# Shaping a nanobody to a sunflower protein surface

How can one binder satisfy a surface that mixes oily, polar and charged side chains? The target is glutathione S-transferase T3-like from Helianthus annuus, possibly a single domain of it. The site offers aromatic and aliphatic groups to cover, but among them sit arginines and amides that are costly to bury without partners.

Target sequence: MTSAKWTKVQEEALAKAWVHCSTNKKKGNQQNRDSFWRKILDHFNATVGGSNRTVHQVRSKWNPILTKINFFNGLYQQADRTRGSECKDLDVMKVALKEFKERFPNGFQHVEAWEVVRKHDKWAQVPLLGEEGEGSA

Starting nanobody (VHH): QVQLVESGGGLVQPGGRLRLSCAASGFLDFPLAMQWYRQSPGTERELVAAIKMLSFKTDYGDSVKGRFTISRDNAKTTVYLEMNSLKPEDTATYYCSAKDIFEKYWGRGTQVTVSS

Every structure and outcome here is computed, and no affinity has been measured. Residues are numbered sequentially along each chain, not by an antibody scheme.

The nanobody's binding loops, CDR1, CDR2 and CDR3, lie across the target's helices and loops. Each mutant carries one substitution and is compared with the reference, the best design so far, which is initially the starting nanobody. Substitutions are always in the binder.

## 1. I101Y

In CDR3, I101 rests against the target's S22 and F36. The predicted outcome for I101Y is no real change in affinity. Tyrosine keeps both contacts and hydrogen-bonds to the backbone of target N24. That bond may merely repay the cost of taking the hydroxyl out of water.

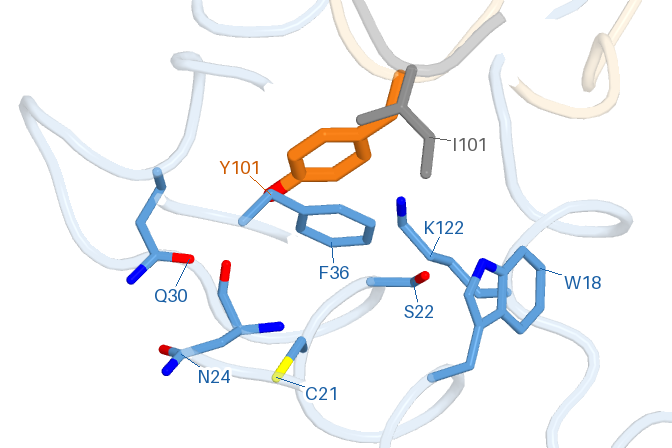
I101Y near target S22, N24 and F36, with the old side chain gray, the new one orange and target residues blue. These views use one predicted model apiece and draw its polar contacts as dashes; a bond that most other predictions lack is treated as absent in the text.

## 2. D59E

D59, in CDR2, lies against the target's L128 and L129. Given D59E, predicted binding stays level. Glutamate touches only L128. Neither leucine can pair with a charge, so a longer acid probably has little to gain.

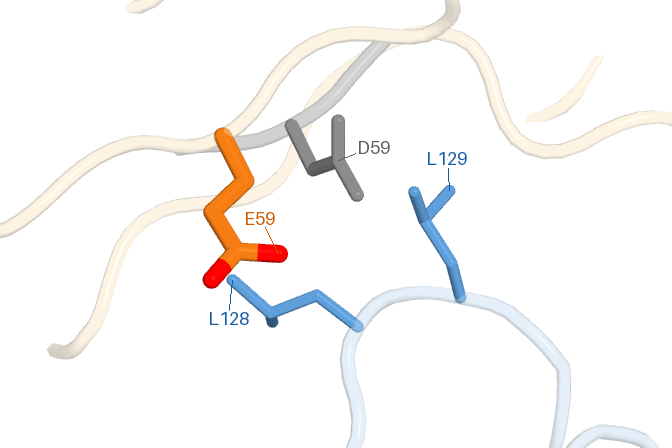
D59E beside target L128 and L129.

## 3. K104H

K104, in CDR3, has no lasting contact with the target. K104H is binding-neutral in the prediction. Histidine finds no steady partner either. Elsewhere, binder K52 loses its hydrogen bond to the backbone of target W123 and binder D59 leaves target L129, at no evident cost.

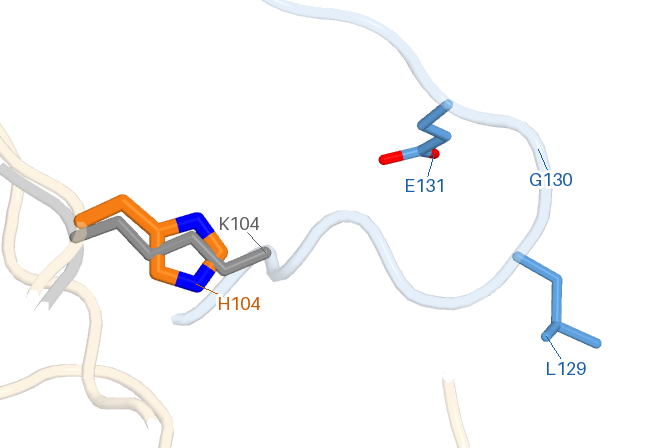
K104H with target L129, G130 and E131.

## 4. F30Y

F30, in CDR1, covers the target's L66, T67 and N70. Predicted binding after F30Y is on par with that of the reference. The ring stays on L66 and N70, giving up T67 and adding a hydrogen bond to N70, apparently an even trade.

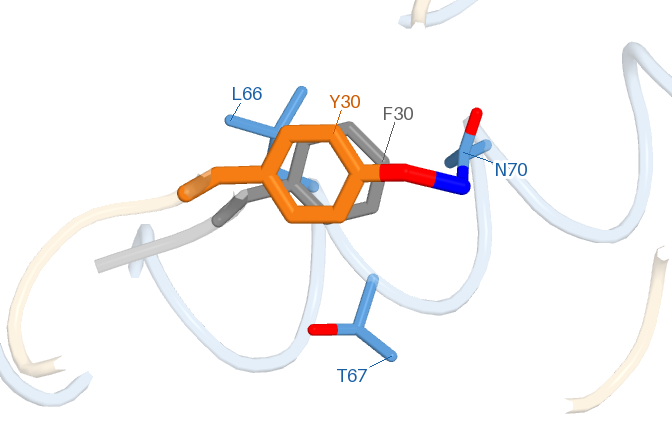
F30Y against target L66, T67 and N70.

## 5. I51A

I51, in CDR2, only grazes the target's L128. For I51A, the computed call is no difference. Alanine grazes the same leucine, suggesting that bulk here contributes little. Binder K104 gains a salt bridge to target E132, while binder F56 leaves target G74.

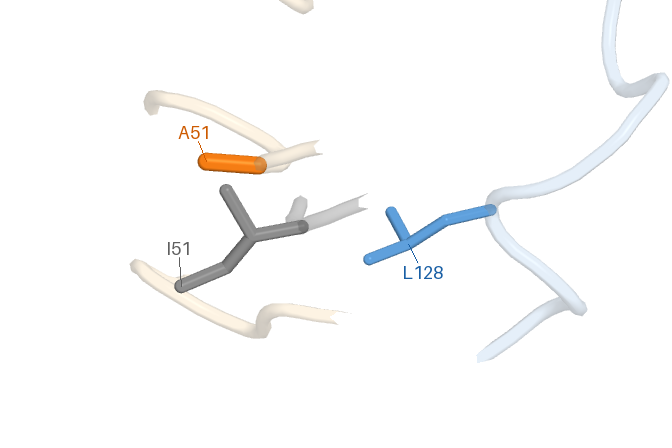
I51A near target L128.

## 6. L32Y

L32, in CDR1, sits against the target's W18 and W123. The L32Y variant brings neither gain nor loss in predicted binding. Tyrosine lies on target P127 instead, and binder K52 loses its bond to the W123 backbone. A new salt bridge from binder E103 to target R33 may help offset these losses.

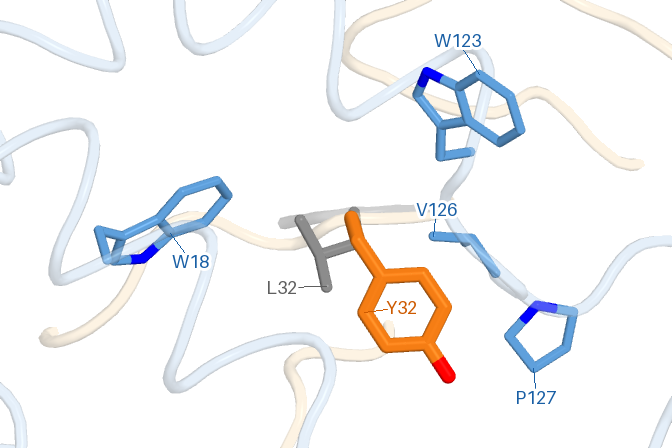
L32Y among target W18, W123, V126 and P127.

## 7. A50F

A50, in CDR2, touches the target's L128. The prediction for A50F is essentially unchanged affinity. The much larger ring reaches no new partner, and the binder loses the same K52 and D59 contacts as with K104H. Extra hydrophobic bulk seems tolerated but unrewarded.

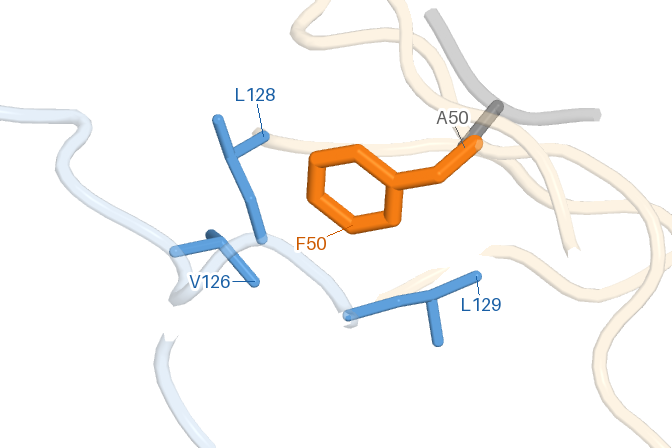
A50F beside target V126, L128 and L129.

## 8. I101H

The reference still has I101 against the target's S22 and F36. With I101H, predicted binding rises, and this mutant becomes the reference. Histidine keeps both contacts and hydrogen-bonds to S22. Its compact polar ring plausibly suits a serine next to an aromatic group, whereas the longer tyrosine bonded to N24 without benefit. Binder D29 also settles against target R33, although binder L32 and K52 lose contacts with target W123.

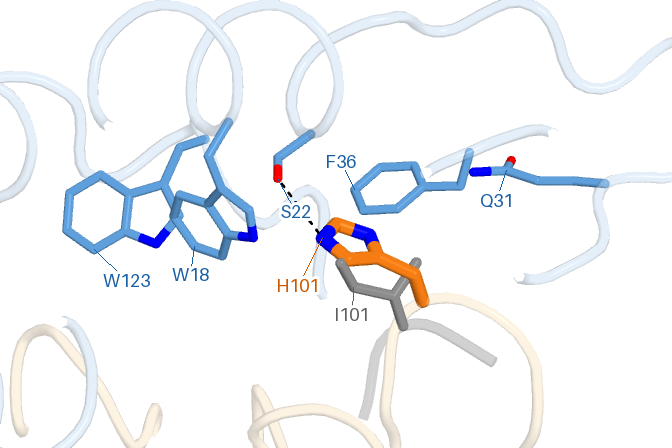
I101H with target W18, S22, Q31, F36 and W123.

## 9. F102L

In this reference, CDR3's F102 lies across the target's Q31, N32, R33 and F36. F102L is predicted to be binding-neutral. Leucine keeps all but F36, and the binder shifts position. Binder H101 loses its bond to target S22, while binder D29 and S55 gain hydrogen bonds to target N63 and D121, respectively. The tie may therefore reflect compensation rather than equivalent side chains.

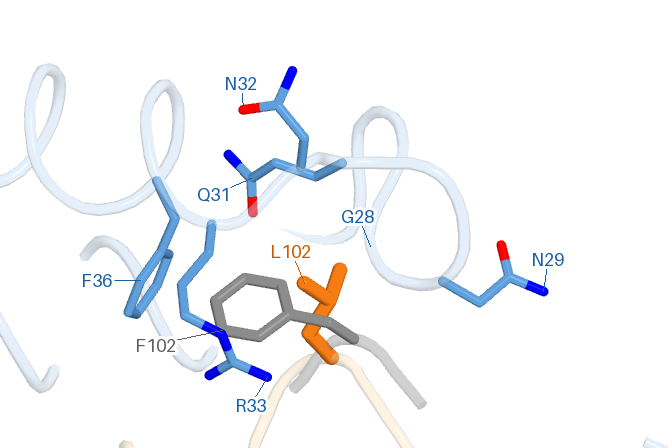
F102L with target Q31, N32, R33 and F36.

## 10. L54F

L54, in CDR2, touches the target's W18, L66, N70 and W123. Modelled binding after L54F is better than that of the reference, so the substitution is carried forward with H101. Phenylalanine leaves W18 and L66, keeps N70 and W123, and reaches N73, V117 and R118, while its backbone hydrogen-bonds to N73. Binder F30 and L32 also meet W123. The broad ring likely fills this hollow more fully and helps gather a hydrophobic cluster around the tryptophan.

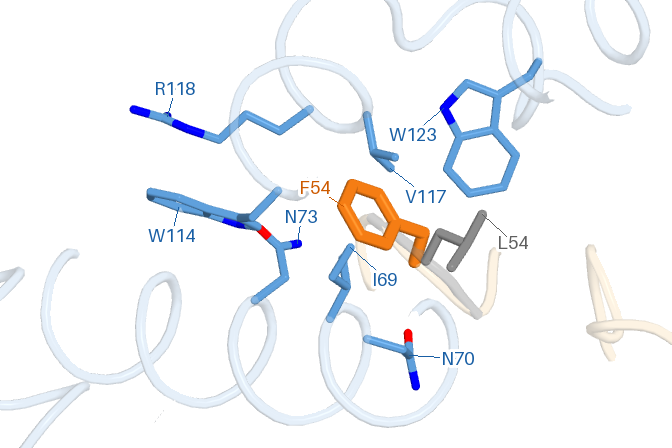
L54F among target N70, N73, V117, R118 and W123.

## 11. E103P

E103, in CDR3, just brushes the target's R33. For E103P, the computed call is much worse, and E103 stays. Proline has no steady target contact. Binder N74 leaves target F71, while new contacts appear, including a salt bridge from binder K57 to target D121. These changes do not explain so large a loss. Proline may strain the loop, since it restricts the backbone and lacks an amide hydrogen, and it also removes a negative charge near R33.

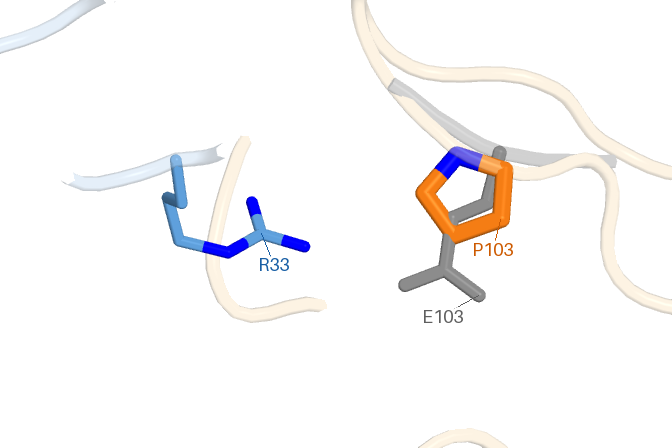
E103P near target R33.

## 12. F102W

F102 now rests on the target's N32, R33 and F36. The F102W variant is predicted to bind worse and is dropped. Tryptophan exchanges N32 for Q31, and binder D29 loses both its salt bridge to target R33 and its hydrogen bond to target W37. Since the smaller leucine was tolerated in an earlier reference, the likely problem is a bulky ring disturbing this polar network.

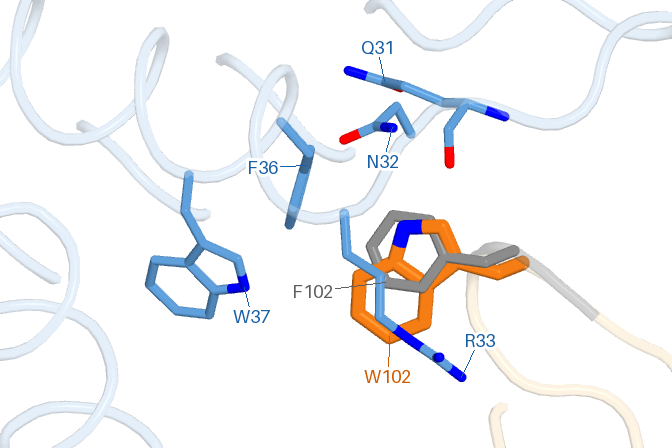
F102W with target Q31, N32, R33, F36 and W37.

## 13. A33V

The binder's A33, in CDR1, makes glancing contact with the target's V126. The predicted outcome for A33V is no appreciable change in affinity. Valine meets V126 more fully, and binder Q35 and K52 gain hydrogen bonds to the backbone of target L128 and V126, respectively. Why these additions bring no benefit is unclear.

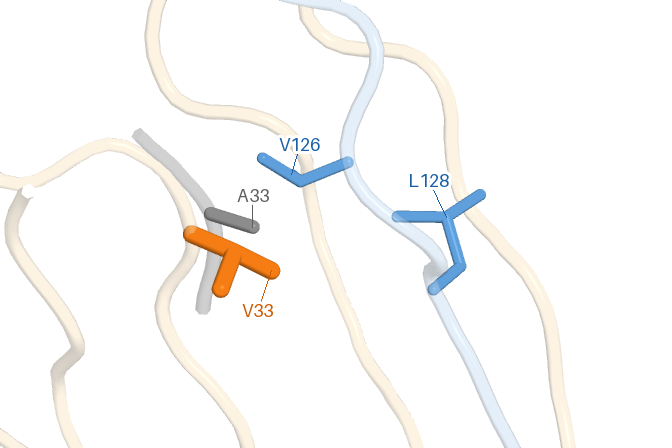
A33V beside target V126 and L128.

## 14. F56N

F56, in CDR2, lies over the target's G74. Given F56N, predicted binding rises, and N56 joins H101 and F54 in the reference. Asparagine hydrogen-bonds to target Q77, as does the backbone of binder S55. Glycine offers a large ring little to grip, so a small amide that pairs with the nearby glutamine is probably the better match.

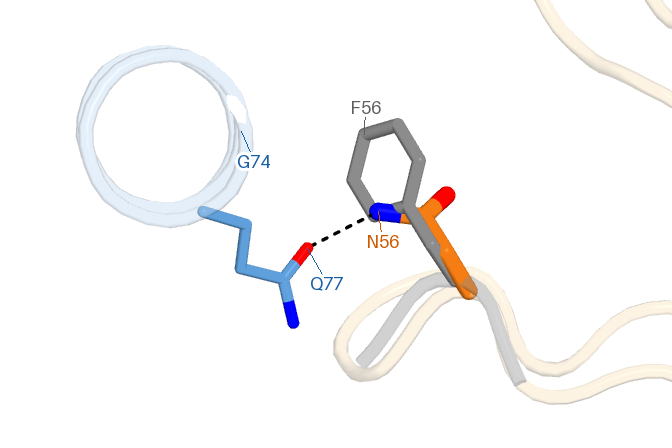
F56N near target G74 and Q77.

## 15. D29S

D29, in CDR1, lies against the target's R33, forms a salt bridge with it and hydrogen-bonds to target W37. D29S is a large loss for predicted binding and is discarded. Serine holds no steady contact, presumably because it is uncharged and too short to replace the carboxylate. Farther away, binder S55 and A75 lose target Q77 and F71, respectively, although binder H101 gains target W18. As with F102W, losing the links from position 29 to R33 and W37 accompanies a poorer prediction.

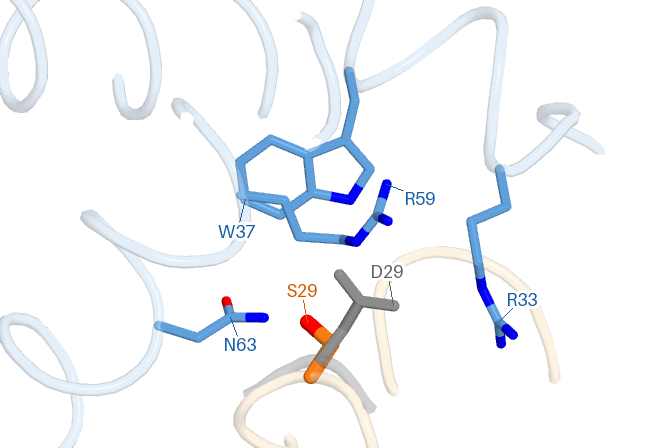
D29S with target R33, W37, R59 and N63.

## 16. F54N

F54 touches the target's I69, N70, N73, V117, R118 and W123, and its backbone bonds to N73. Predicted binding after F54N is far worse than that of the reference, which stands. Asparagine retains only W123. The binder shifts, its S55 and N56 lose their bonds to target Q77, and its A50 leaves target L128. With phenylalanine favored over both leucine and asparagine, a large nonpolar surface here appears to seat the whole loop.

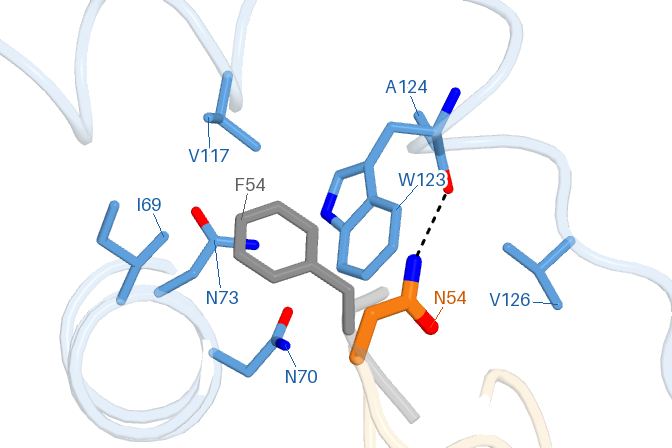
F54N among target I69, N70, N73, V117 and W123.

## 17. P31I

P31, in CDR1, makes no persistent contact with the target. For P31I, the computed call is better, and the substitution is kept. Isoleucine has no steady contact either. Binder F102 gains target Q31 and binder F54 loses target I69, which hardly explains the improvement. Removing proline may let CDR1 settle more comfortably around its contacting residues.

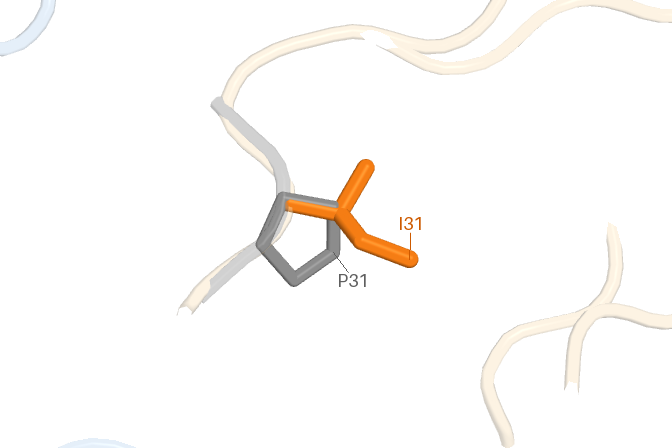
P31I, with no target residue close enough to be drawn.

## What the predictions favor

The best design combines I101H, L54F, F56N and P31I. It is predicted to bind far better than the starting nanobody, and its modelled interface is one of high confidence.

Final sequence: QVQLVESGGGLVQPGGRLRLSCAASGFLDFILAMQWYRQSPGTERELVAAIKMFSNKTDYGDSVKGRFTISRDNAKTTVYLEMNSLKPEDTATYYCSAKDHFEKYWGRGTQVTVSS

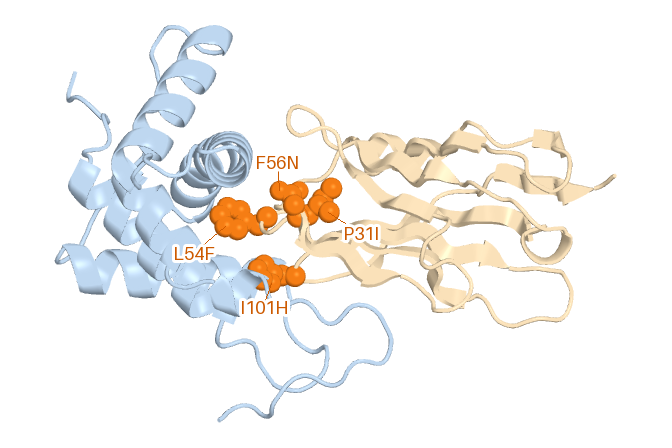
The final complex, with the target pale blue, the binder pale orange and side chains that differ from the start as orange spheres.

The predictions favor a hydrophobic center on the target's W123, with a large aromatic at binder position 54 supported by F30 and L32. Beside the target's R33 and W37, they favor an acid at binder position 29, with binder D100 also pairing with R33. At the polar margins, compact hydrogen-bonding groups do well: histidine at binder position 101 for target S22, and asparagine at binder position 56 for target Q77. Binder position 102 takes phenylalanine or leucine, and position 31 prefers isoleucine to proline, probably indirectly.

The computed results argue against a small polar residue at binder position 54, loss of the acid at 29, tryptophan at 102 and proline at 103. Larger side chains facing the target's V126 to L129 stretch bring no predicted gain, and an added hydrogen bond alone does not reliably bring one either.